The target is a DUF1566 domain-containing protein from Marinobacter, or possibly one domain of it. Its site combines an acidic helical stretch, a short strand and neighbouring loops. The binder is a nanobody, and both chains are numbered sequentially, not by an antibody scheme.

Target sequence: MQKRFSALVMASAFTVLSASNVYAAPECKGESLTPDSQFTLMEDQVLDKKTELVWKRCAEGMSWNDGACAGEAAQLTYEEAIARYDEDGSGWRLPDSDELMGLRAGRAYASGCIHPALNTTAFPGEEQVGGYWSSTPSYMSGAATSVDFRNGAPSDGTQRSKPLRIRLVKNQ

Starting nanobody: EVQLVESGGGLVQAGGSLGLSCSASGLTFSKYQMGWYRQAPGKQREFVARIYRLGFTFYADTVKGRFTISRDNAKNTVYLQMNSLKPEDTAVYYCSSNTSRGTYYWGQGTLVTVSS

In silico complex, binder last:
């Protein structure tokens, strides 16, 4: 008989963490693949010290406002993302699949709990936890590569017509 | 010209182990993701494992925990260590490489046969 994760009824409640902290759900014990110490926060941008890449902290379509990302992330097809963000003169670009995989914070299911697979200190807001396009094409016809930060999984088979989020990166 | 050459295939008993290697030439190896795919007779080629430029790895669910991909950039070589082999692992195994620009190169394949 399989145990239910909901067996703890998600005793996972919340979580007014800091001031009260008294009712915060237990944190998952796994270490982040991308801990807070890896990042240098620079207002609306973040330096990843391990890769030496600079990322926008908000997904495209959102706006940096007073320490948070406001609004909703744009969701574009692969062709729309390439057409909008490929090779513009700003230095900001779509990440390739290696670069995007470098942001993966952890495993989605460890010890009966769920981590966000994206560091939420560097990239604040649950709206940002989802599927993201990389610039890397796929060998599979009609597909391109993506990373889903809900579970940290890359995919070679994401249909190009699927609307996904965009996170921009540049070299330091 | 880019060439990928697999080696190490052969016949192995179920439960056994086999190590594959793939030597790459004609490319700047450190700039490439490397991967292993396989194709059984009458089936489509399927993903097995990938190693990214910075060493991150990812595995198909069917091989996770049994197979290990690794790379040696000094030798321009990617490896696949296959343990606890099952008859279902019988296939031609292909080495692959690609860049962020999406040019994919493929080797000619090496046959792995797992007998029961």
């Amino acid at each position: 008989m399989q145990k239910r994760f909901s067996a703890l009824v998600m005793a996972s409640a919340f979580t007014v963490l800091s001031a009260s902290n008294v009712y915060a759900a237990p944190e998952c014990k796994g270490e982040s693949l991308t801990p807070d110490s890896q990042f240098t926060l620079m207002e609306d941008q973040v330096l990843d010290k391990k890769t030496e890449l600079v990322w926008k902290r908000c997904a495209e379509g959102m706006s940096w406002n007073d320490g948070a990302c406001a609004g909703e992330a744009a969701q574009l097809t692969y062709e729309e993302a390439i057409a909008r963000y490929d090779e513009d003169g700003s230095g900001w670009r779509l990440p390739d699949s290696d670069e995007l995989m470098g942001l993966r914070a952890g495993r989605a299911y460890a010890s009966g709990c769920i981590h966000p697979a994206l560091n939420t200190t560097a990239f604040p807001g649950e709206e940002q936890v989802g599927g993201y396009w990389s610039s890397t094409p796929s060998y599979m016809s009609g597909a391109a590569t993506s990373v889903d930060f809900r579970n940290g999984a890359p995919s070679d088979g994401t249909q190009r017509s699927k609307p996904l989020r965009i996170r921009l990166v540049k070299n330091q | 010209e880019v060439q990928l050459v697999e080696s190490g295939g052969g016949l192995v008993q179920a439960g056994g182990s086999l190590g594959l290697s793939c030597s790459a030439s004609g490319l700047t190896f450190s700039k490439y993701q490397m991967g292993w795919y396989r194709q059984a007779p009458g089936k489509q080629r399927e993903f097995v494992a990938r190693i990214y430029r910075l060493g991150f790895t990812f595995y198909a669910d069917t091989v996770k925990g049994r197979f290990t991909i690794s790379r040696d950039n000094a030798k321009n070589t990617v490896y696949l260590q296959m343990n606890s082999l099952k008859p279902e692992d019988t296939a031609v195994y292909y080495c692959s490489s690609n860049t962020s620009r999406g040019t994919y190169y493929w080797g000619q394949g090496t046959l792995v046969t797992v007998s029961s």

Every structure and binding effect described here is a computational prediction, not a measurement.

At the start, binder Q33, Y52, R53 and F56 meet the target helix around D98 and M101, and binder F58 lies against the strand. Binder R50 pairs with target D156, while binder Y37, Y104 and W106 gather around target Y139. Each candidate changes the working design, the best nanobody so far, and is compared with it.

## Candidate 1

We begin with F56→W and G102→F in the binder. F56 rests on target M101 and G102, while the binder's own G102 only grazes target P137. What is the predicted verdict: tighter, looser or the same?

Looser. W56 keeps both contacts and adds a hydrogen bond to the backbone of target D98, and F102 still only grazes P137. These contacts do not explain the decline, and we keep the starting design.

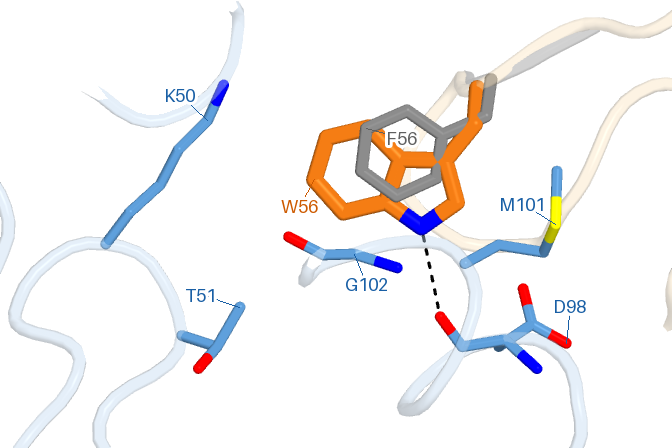
Binder F56→W near target D98, M101 and G102, with the old side chain gray, the new one orange and target residues blue. These views use one predicted model apiece and draw its polar contacts as dashes; a bond that most other predictions lack is treated as absent in the text.

## Candidate 2

Next come F58→G and Y104→F. Binder F58 lies against target A153 and P154; binder Y104 touches target S138 and Y139 and hydrogen-bonds to the P137 backbone. Does predicted binding improve?

No, it declines sharply, and the nanobody cannot be placed with confidence. Glycine removes a whole ring from the strand contact, probably a greater loss than the hydroxyl at 104, though the two are not separated here.

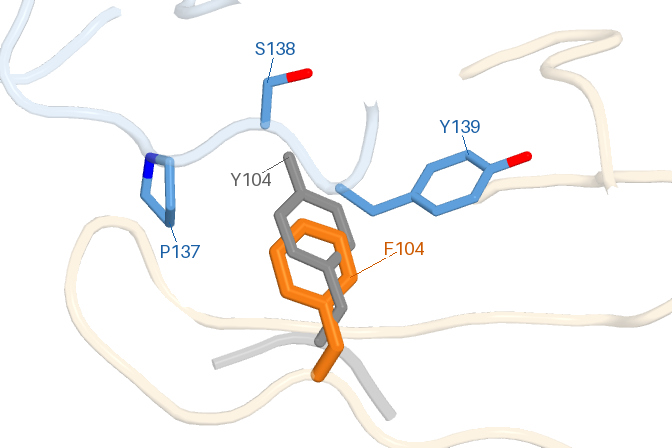
Binder Y104→F beside target P137, S138 and Y139.

## Candidate 3

Consider S100→A and R101→P. Binder S100 sits against target D96, and binder R101 brushes target P137. Do these changes reduce the expected affinity?

Yes, they reduce it. A100 touches target S135 and T136 instead of D96, and P101 makes no lasting contact. Losing a hydroxyl beside an aspartate may cost something, or proline may constrain the CDR3 loop unfavorably.

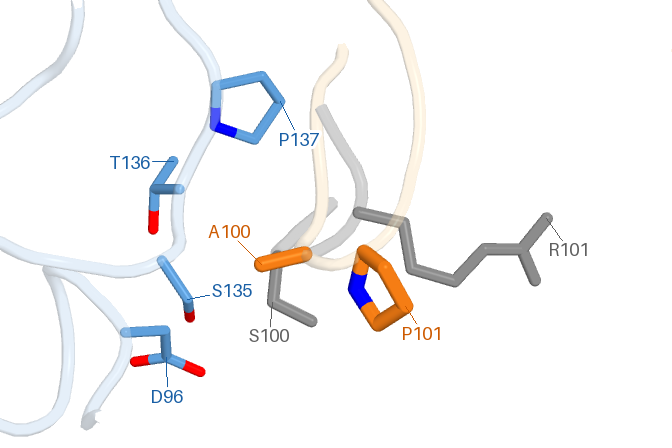
Binder S100→A and R101→P with target D96, S135, T136 and P137.

## Candidate 4

Now take Y52→T and L54→N. Binder Y52 covers target S97, D98 and M101, while binder L54 scarcely reaches target T51 and D98. Is the target predicted to be bound less tightly?

Yes, much less tightly, and no reliable arrangement emerges. Threonine is probably too short to cover the helix as tyrosine does, though N54 may contribute.

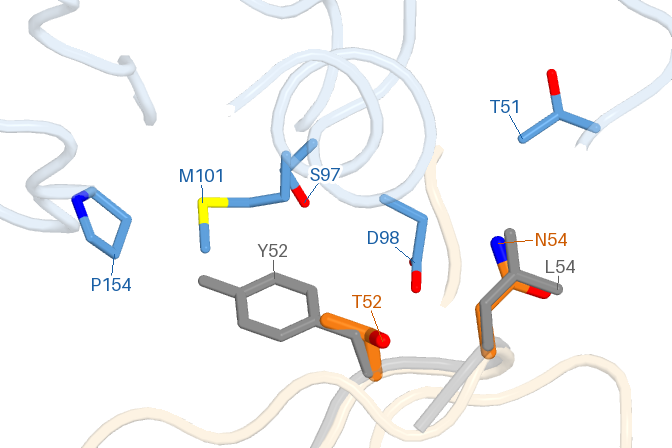
Binder Y52→T and L54→N, laid onto the earlier design's pose near target T51, S97, D98 and M101.

## Candidate 5

Here the changes are T57→I and F58→Y. Binder T57 lightly touches target R104, and binder F58 lies on target A153 and P154. Is this candidate predicted to bind more strongly?

Yes, it appears to, and both changes enter the working design. Y58 keeps the strand contacts, and I57 remains marginal. Rings generally pack well against proline, but with the contacts unchanged, the source of the gain is unclear.

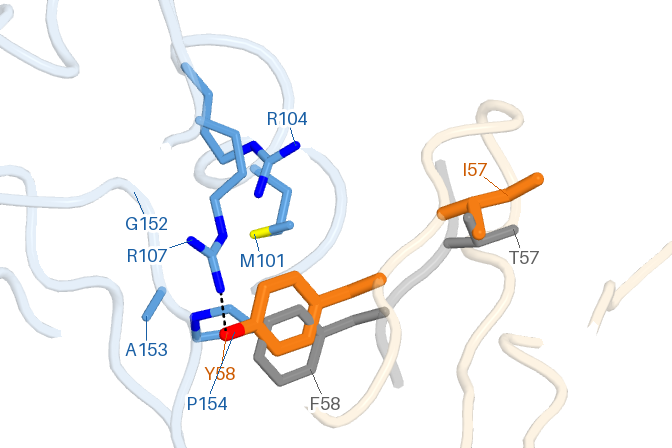
Binder T57→I and F58→Y near target R104, G152, A153 and P154.

## Candidate 6

We turn to Y58→M and N98→H. Binder Y58 rests on target A153 and P154, while binder N98 just reaches target T136. Is this a stronger or weaker binder in the prediction?

Far weaker, with no trustworthy placement. Methionine is hydrophobic but flexible and lacks a flat face. Together with the glycine result, this suggests that the strand favors a ring, although H98 could also be responsible.

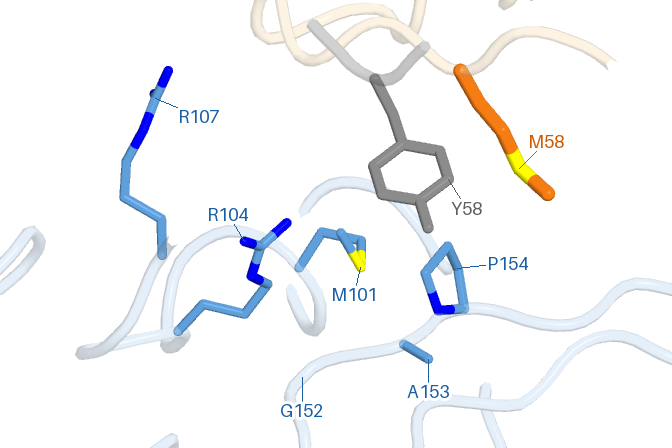
Binder Y58→M near target G152, A153 and P154.

## Candidate 7

Take S100→G and Y104→R. In the working design, binder S100 touches target D96 and makes a backbone hydrogen bond to target T136; binder Y104 lies against target S138 and Y139. Tighter, looser or the same, as modelled?

Looser. G100 keeps the backbone bond but loses D96, and R104 retains only Y139. Binder R101 gains target S135, but other contacts go: binder Q33's packing on target D98, binder Y37's hydrogen bond to target D156, and binder Y58's contact with target A153. Such scattered losses suggest that the whole nanobody shifts.

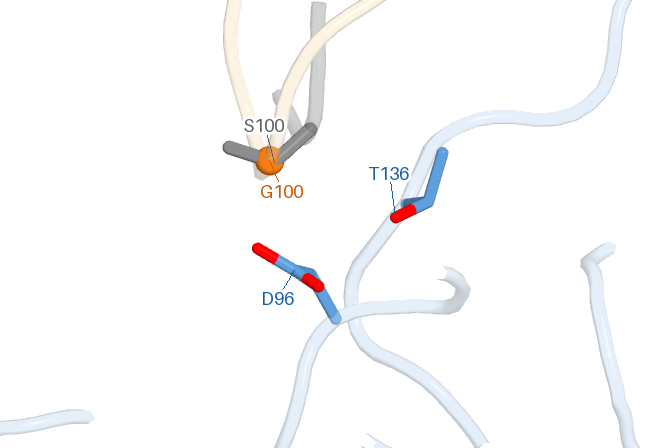
Binder S100→G with target D96 and T136.

## Candidate 8

The next pair is Y52→W and L54→F. Binder Y52 spans target S97, D98 and M101, and binder L54 skims target T51 and D98. Does computed binding improve on the working design?

No, it falls steeply, leaving the complex without a dependable model. Two larger side chains may crowd the helix, so being aromatic may not suffice at 52.

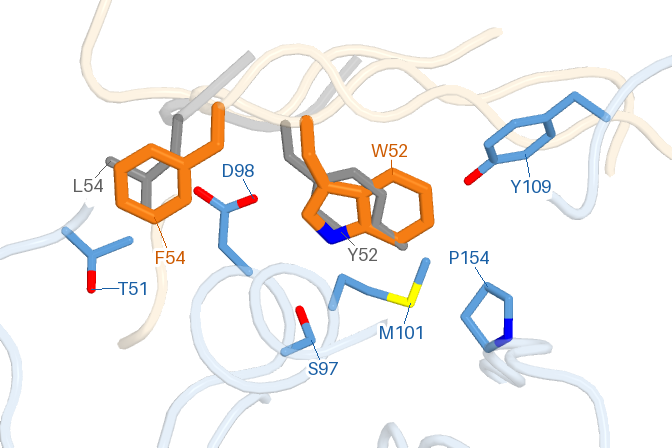
Binder Y52→W and L54→F near target T51, S97, D98 and M101.

## Candidate 9

This candidate combines F56→N, T99→S and Y104→F. Binder F56 rests on target M101 and G102, binder T99 grazes target T136, and binder Y104 touches target S138 and Y139. Does the combination lower predicted affinity?

No, it raises it, and all three are carried forward. N56 touches M101 and hydrogen-bonds to its backbone, S99 stays peripheral, and F104 keeps Y139. Binder L54 now also meets target E99, and binder I57 makes a backbone hydrogen bond to target R104.

A compact amide may let CDR2 settle closer, though no single change can claim the gain. Since F104 is tolerated here, G58 becomes the likelier cause of candidate 2's decline.

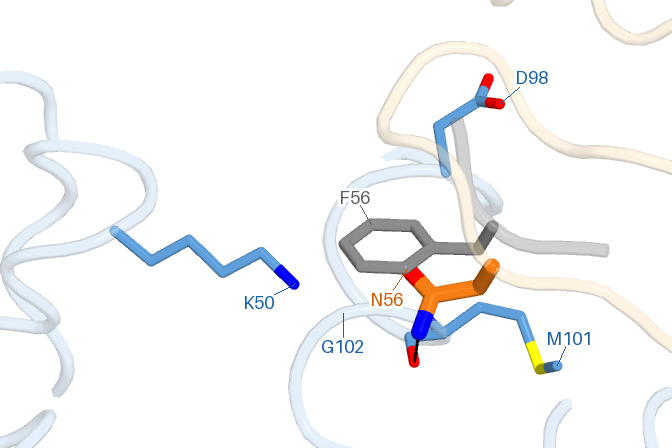
Binder F56→N near target D98, M101 and G102.

## Candidate 10

Now pair Y52→T with L54→F. Binder Y52 still covers target S97, D98 and M101, and binder L54 now lies against target D98 and E99. Should we expect the target to be held less tightly?

Yes, far less tightly, and where the nanobody sits becomes uncertain. Lost helix coverage is again plausible, but each change has also appeared in another much weaker candidate, so either could matter.

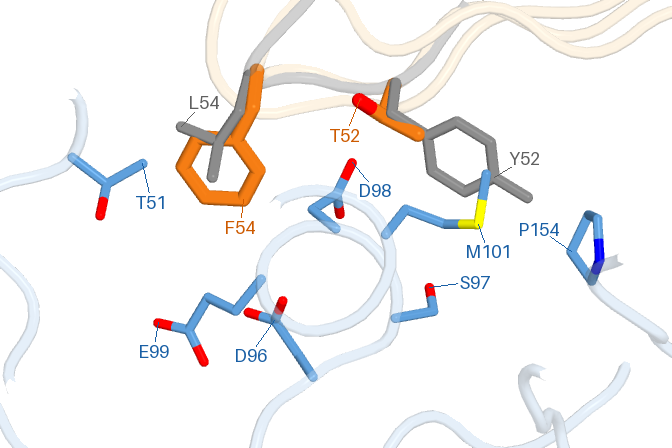
Binder Y52→T and L54→F, laid onto the earlier design's pose near target S97, D98, E99 and M101.

## Candidate 11

Consider Q33→H, N56→S and R101→M. Binder Q33 hydrogen-bonds to target S97 and D98, binder N56 to the target M101 backbone, and binder R101 brushes target P137. Is stronger binding predicted?

No, it appears much weaker, with no convincing binding geometry. Histidine may not reproduce glutamine's hydrogen bonds, and serine may fall short of M101, but the effects cannot be separated.

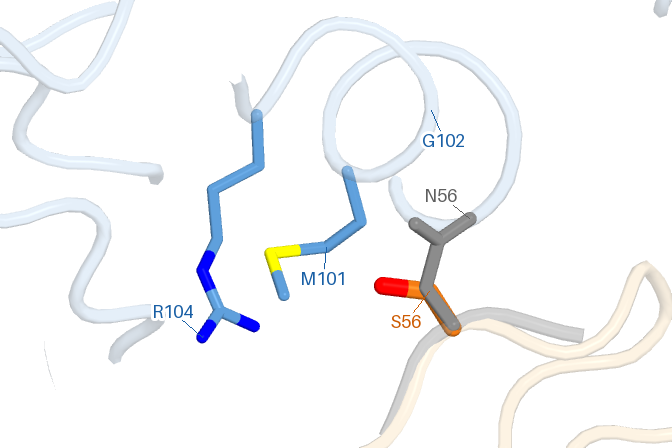
Binder N56→S, laid onto the earlier design's pose near target M101, G102 and R104.

## Candidate 12

Next are R101→T and G102→R. Both binder residues skim target P137, and binder G102 also skims target T136. Is the result a stronger or weaker predicted binder?

Neither; it is about on par, and the working design stays. Both new residues only graze P137, and binder L54 loses target E99. These positions probably lie too near the edge for this exchange to matter much.

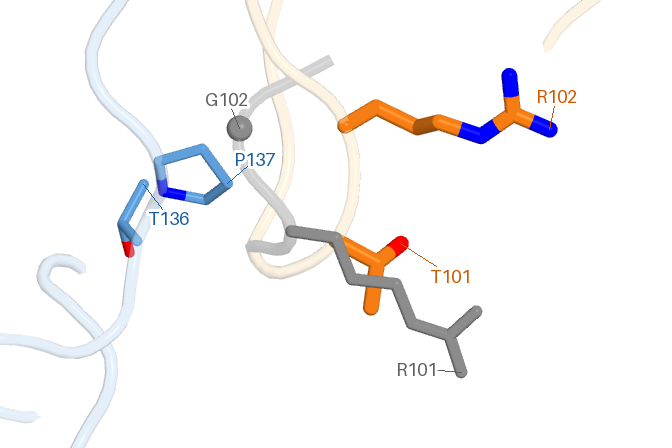
Binder R101→T and G102→R with target T136 and P137.

## Candidate 13

Take Y52→R and G102→L. Binder Y52 lies across target S97, D98 and M101, while binder G102 hardly meets target T136 and P137. What is the computed verdict: tighter, looser or the same?

Much looser, and no placement is credible. Arginine might seem suited to D98, but charge probably cannot replace a ring's fit against the helix. Position 102 accepted a large residue in candidate 12, which points toward R52 without clearing L102.

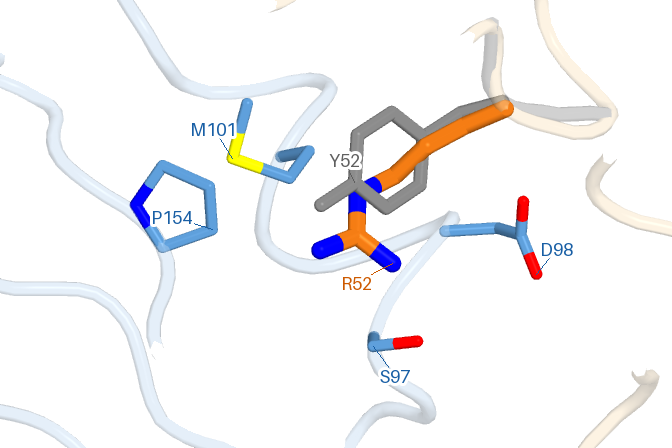
Binder Y52→R, laid onto the earlier design's pose near target S97, D98 and M101.

## Candidate 14

Here we have K31→E and T103→E. Neither binder residue keeps steady contact with the target. Does predicted binding improve?

Yes, it improves, and both changes join the working design. Neither glutamate makes steady contact either, so the interface offers no direct explanation. An effect on loop shape is possible but unproven.

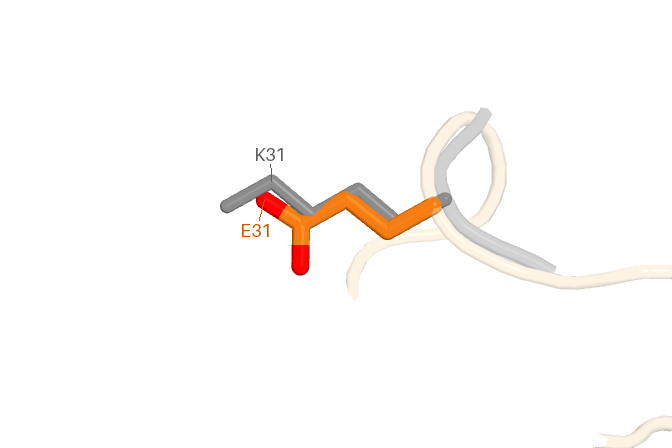
Binder K31→E, with no target residue close enough to be drawn.

## Candidate 15

Now consider Y52→M and S100→N. Binder Y52 covers target S97, D98 and M101, and binder S100 touches target D96. Do these changes reduce modelled affinity?

Yes, greatly, and the complex cannot be modelled with confidence. Methionine probably lacks tyrosine's broad, rigid surface, and asparagine may fit poorly beside D96.

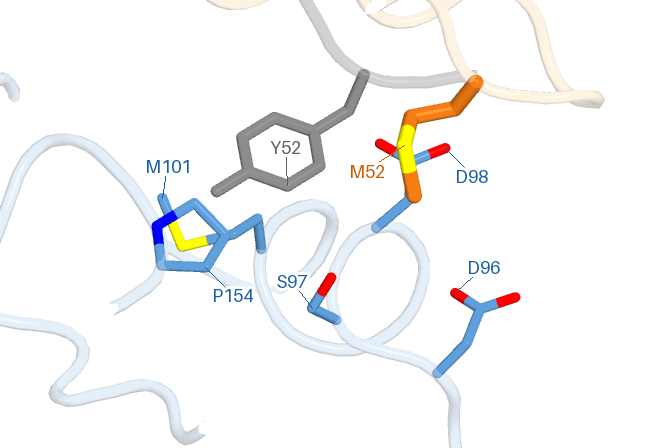
Binder Y52→M near target S97, D98 and M101.

## What this target wants

The best design is candidate 14, which carries K31→E, F56→N, T57→I, F58→Y, T99→S, T103→E and Y104→F. It is predicted to bind far better than the start, with a confidently modelled interface.

Final nanobody: EVQLVESGGGLVQAGGSLGLSCSASGLTFSEYQMGWYRQAPGKQREFVARIYRLGNIYYADTVKGRFTISRDNAKNTVYLQMNSLKPEDTAVYYCSSNSSRGEFYWGQGTLVTVSS

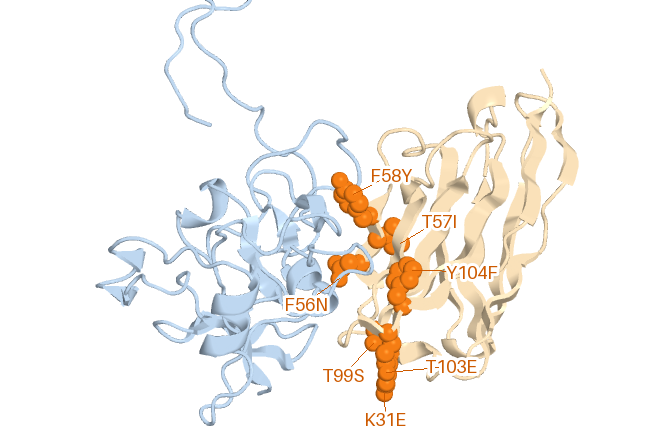
The final complex, with the target pale blue, the binder pale orange and side chains that differ from the start as orange spheres.

At the helix, the predictions favor tyrosine at binder 52, covering target S97, D98 and M101. Every candidate replacing it fares far worse, although each carries a second change. Around it, binder Q33 hydrogen-bonds to target S97 and D98, binder L54 rests on target D98 and E99, and binder N56 touches target M101, though its hydrogen bond is absent from the final model.

The acidic residues are met by arginines: binder R53 pairs with target D96, D98 and E99, and binder R50 with target D156. Neither arginine is varied, so their importance is inferred from contacts alone.

Elsewhere, the predictions favor an aromatic ring at binder 58 against target A153 and P154, and serine at binder 100 beside target D96. Binder Y37, F104 and W106 form an aromatic cluster around target Y139, where 104 appears not to need a hydroxyl.

The predictions argue against replacing Y52, removing the ring at 58 or 104, disturbing Q33 or S100, and enlarging 54 or 56, with the caution that all these changes come in combinations. Peripheral binder positions such as 31, 99 and 101 to 103 appear to leave more room for variation.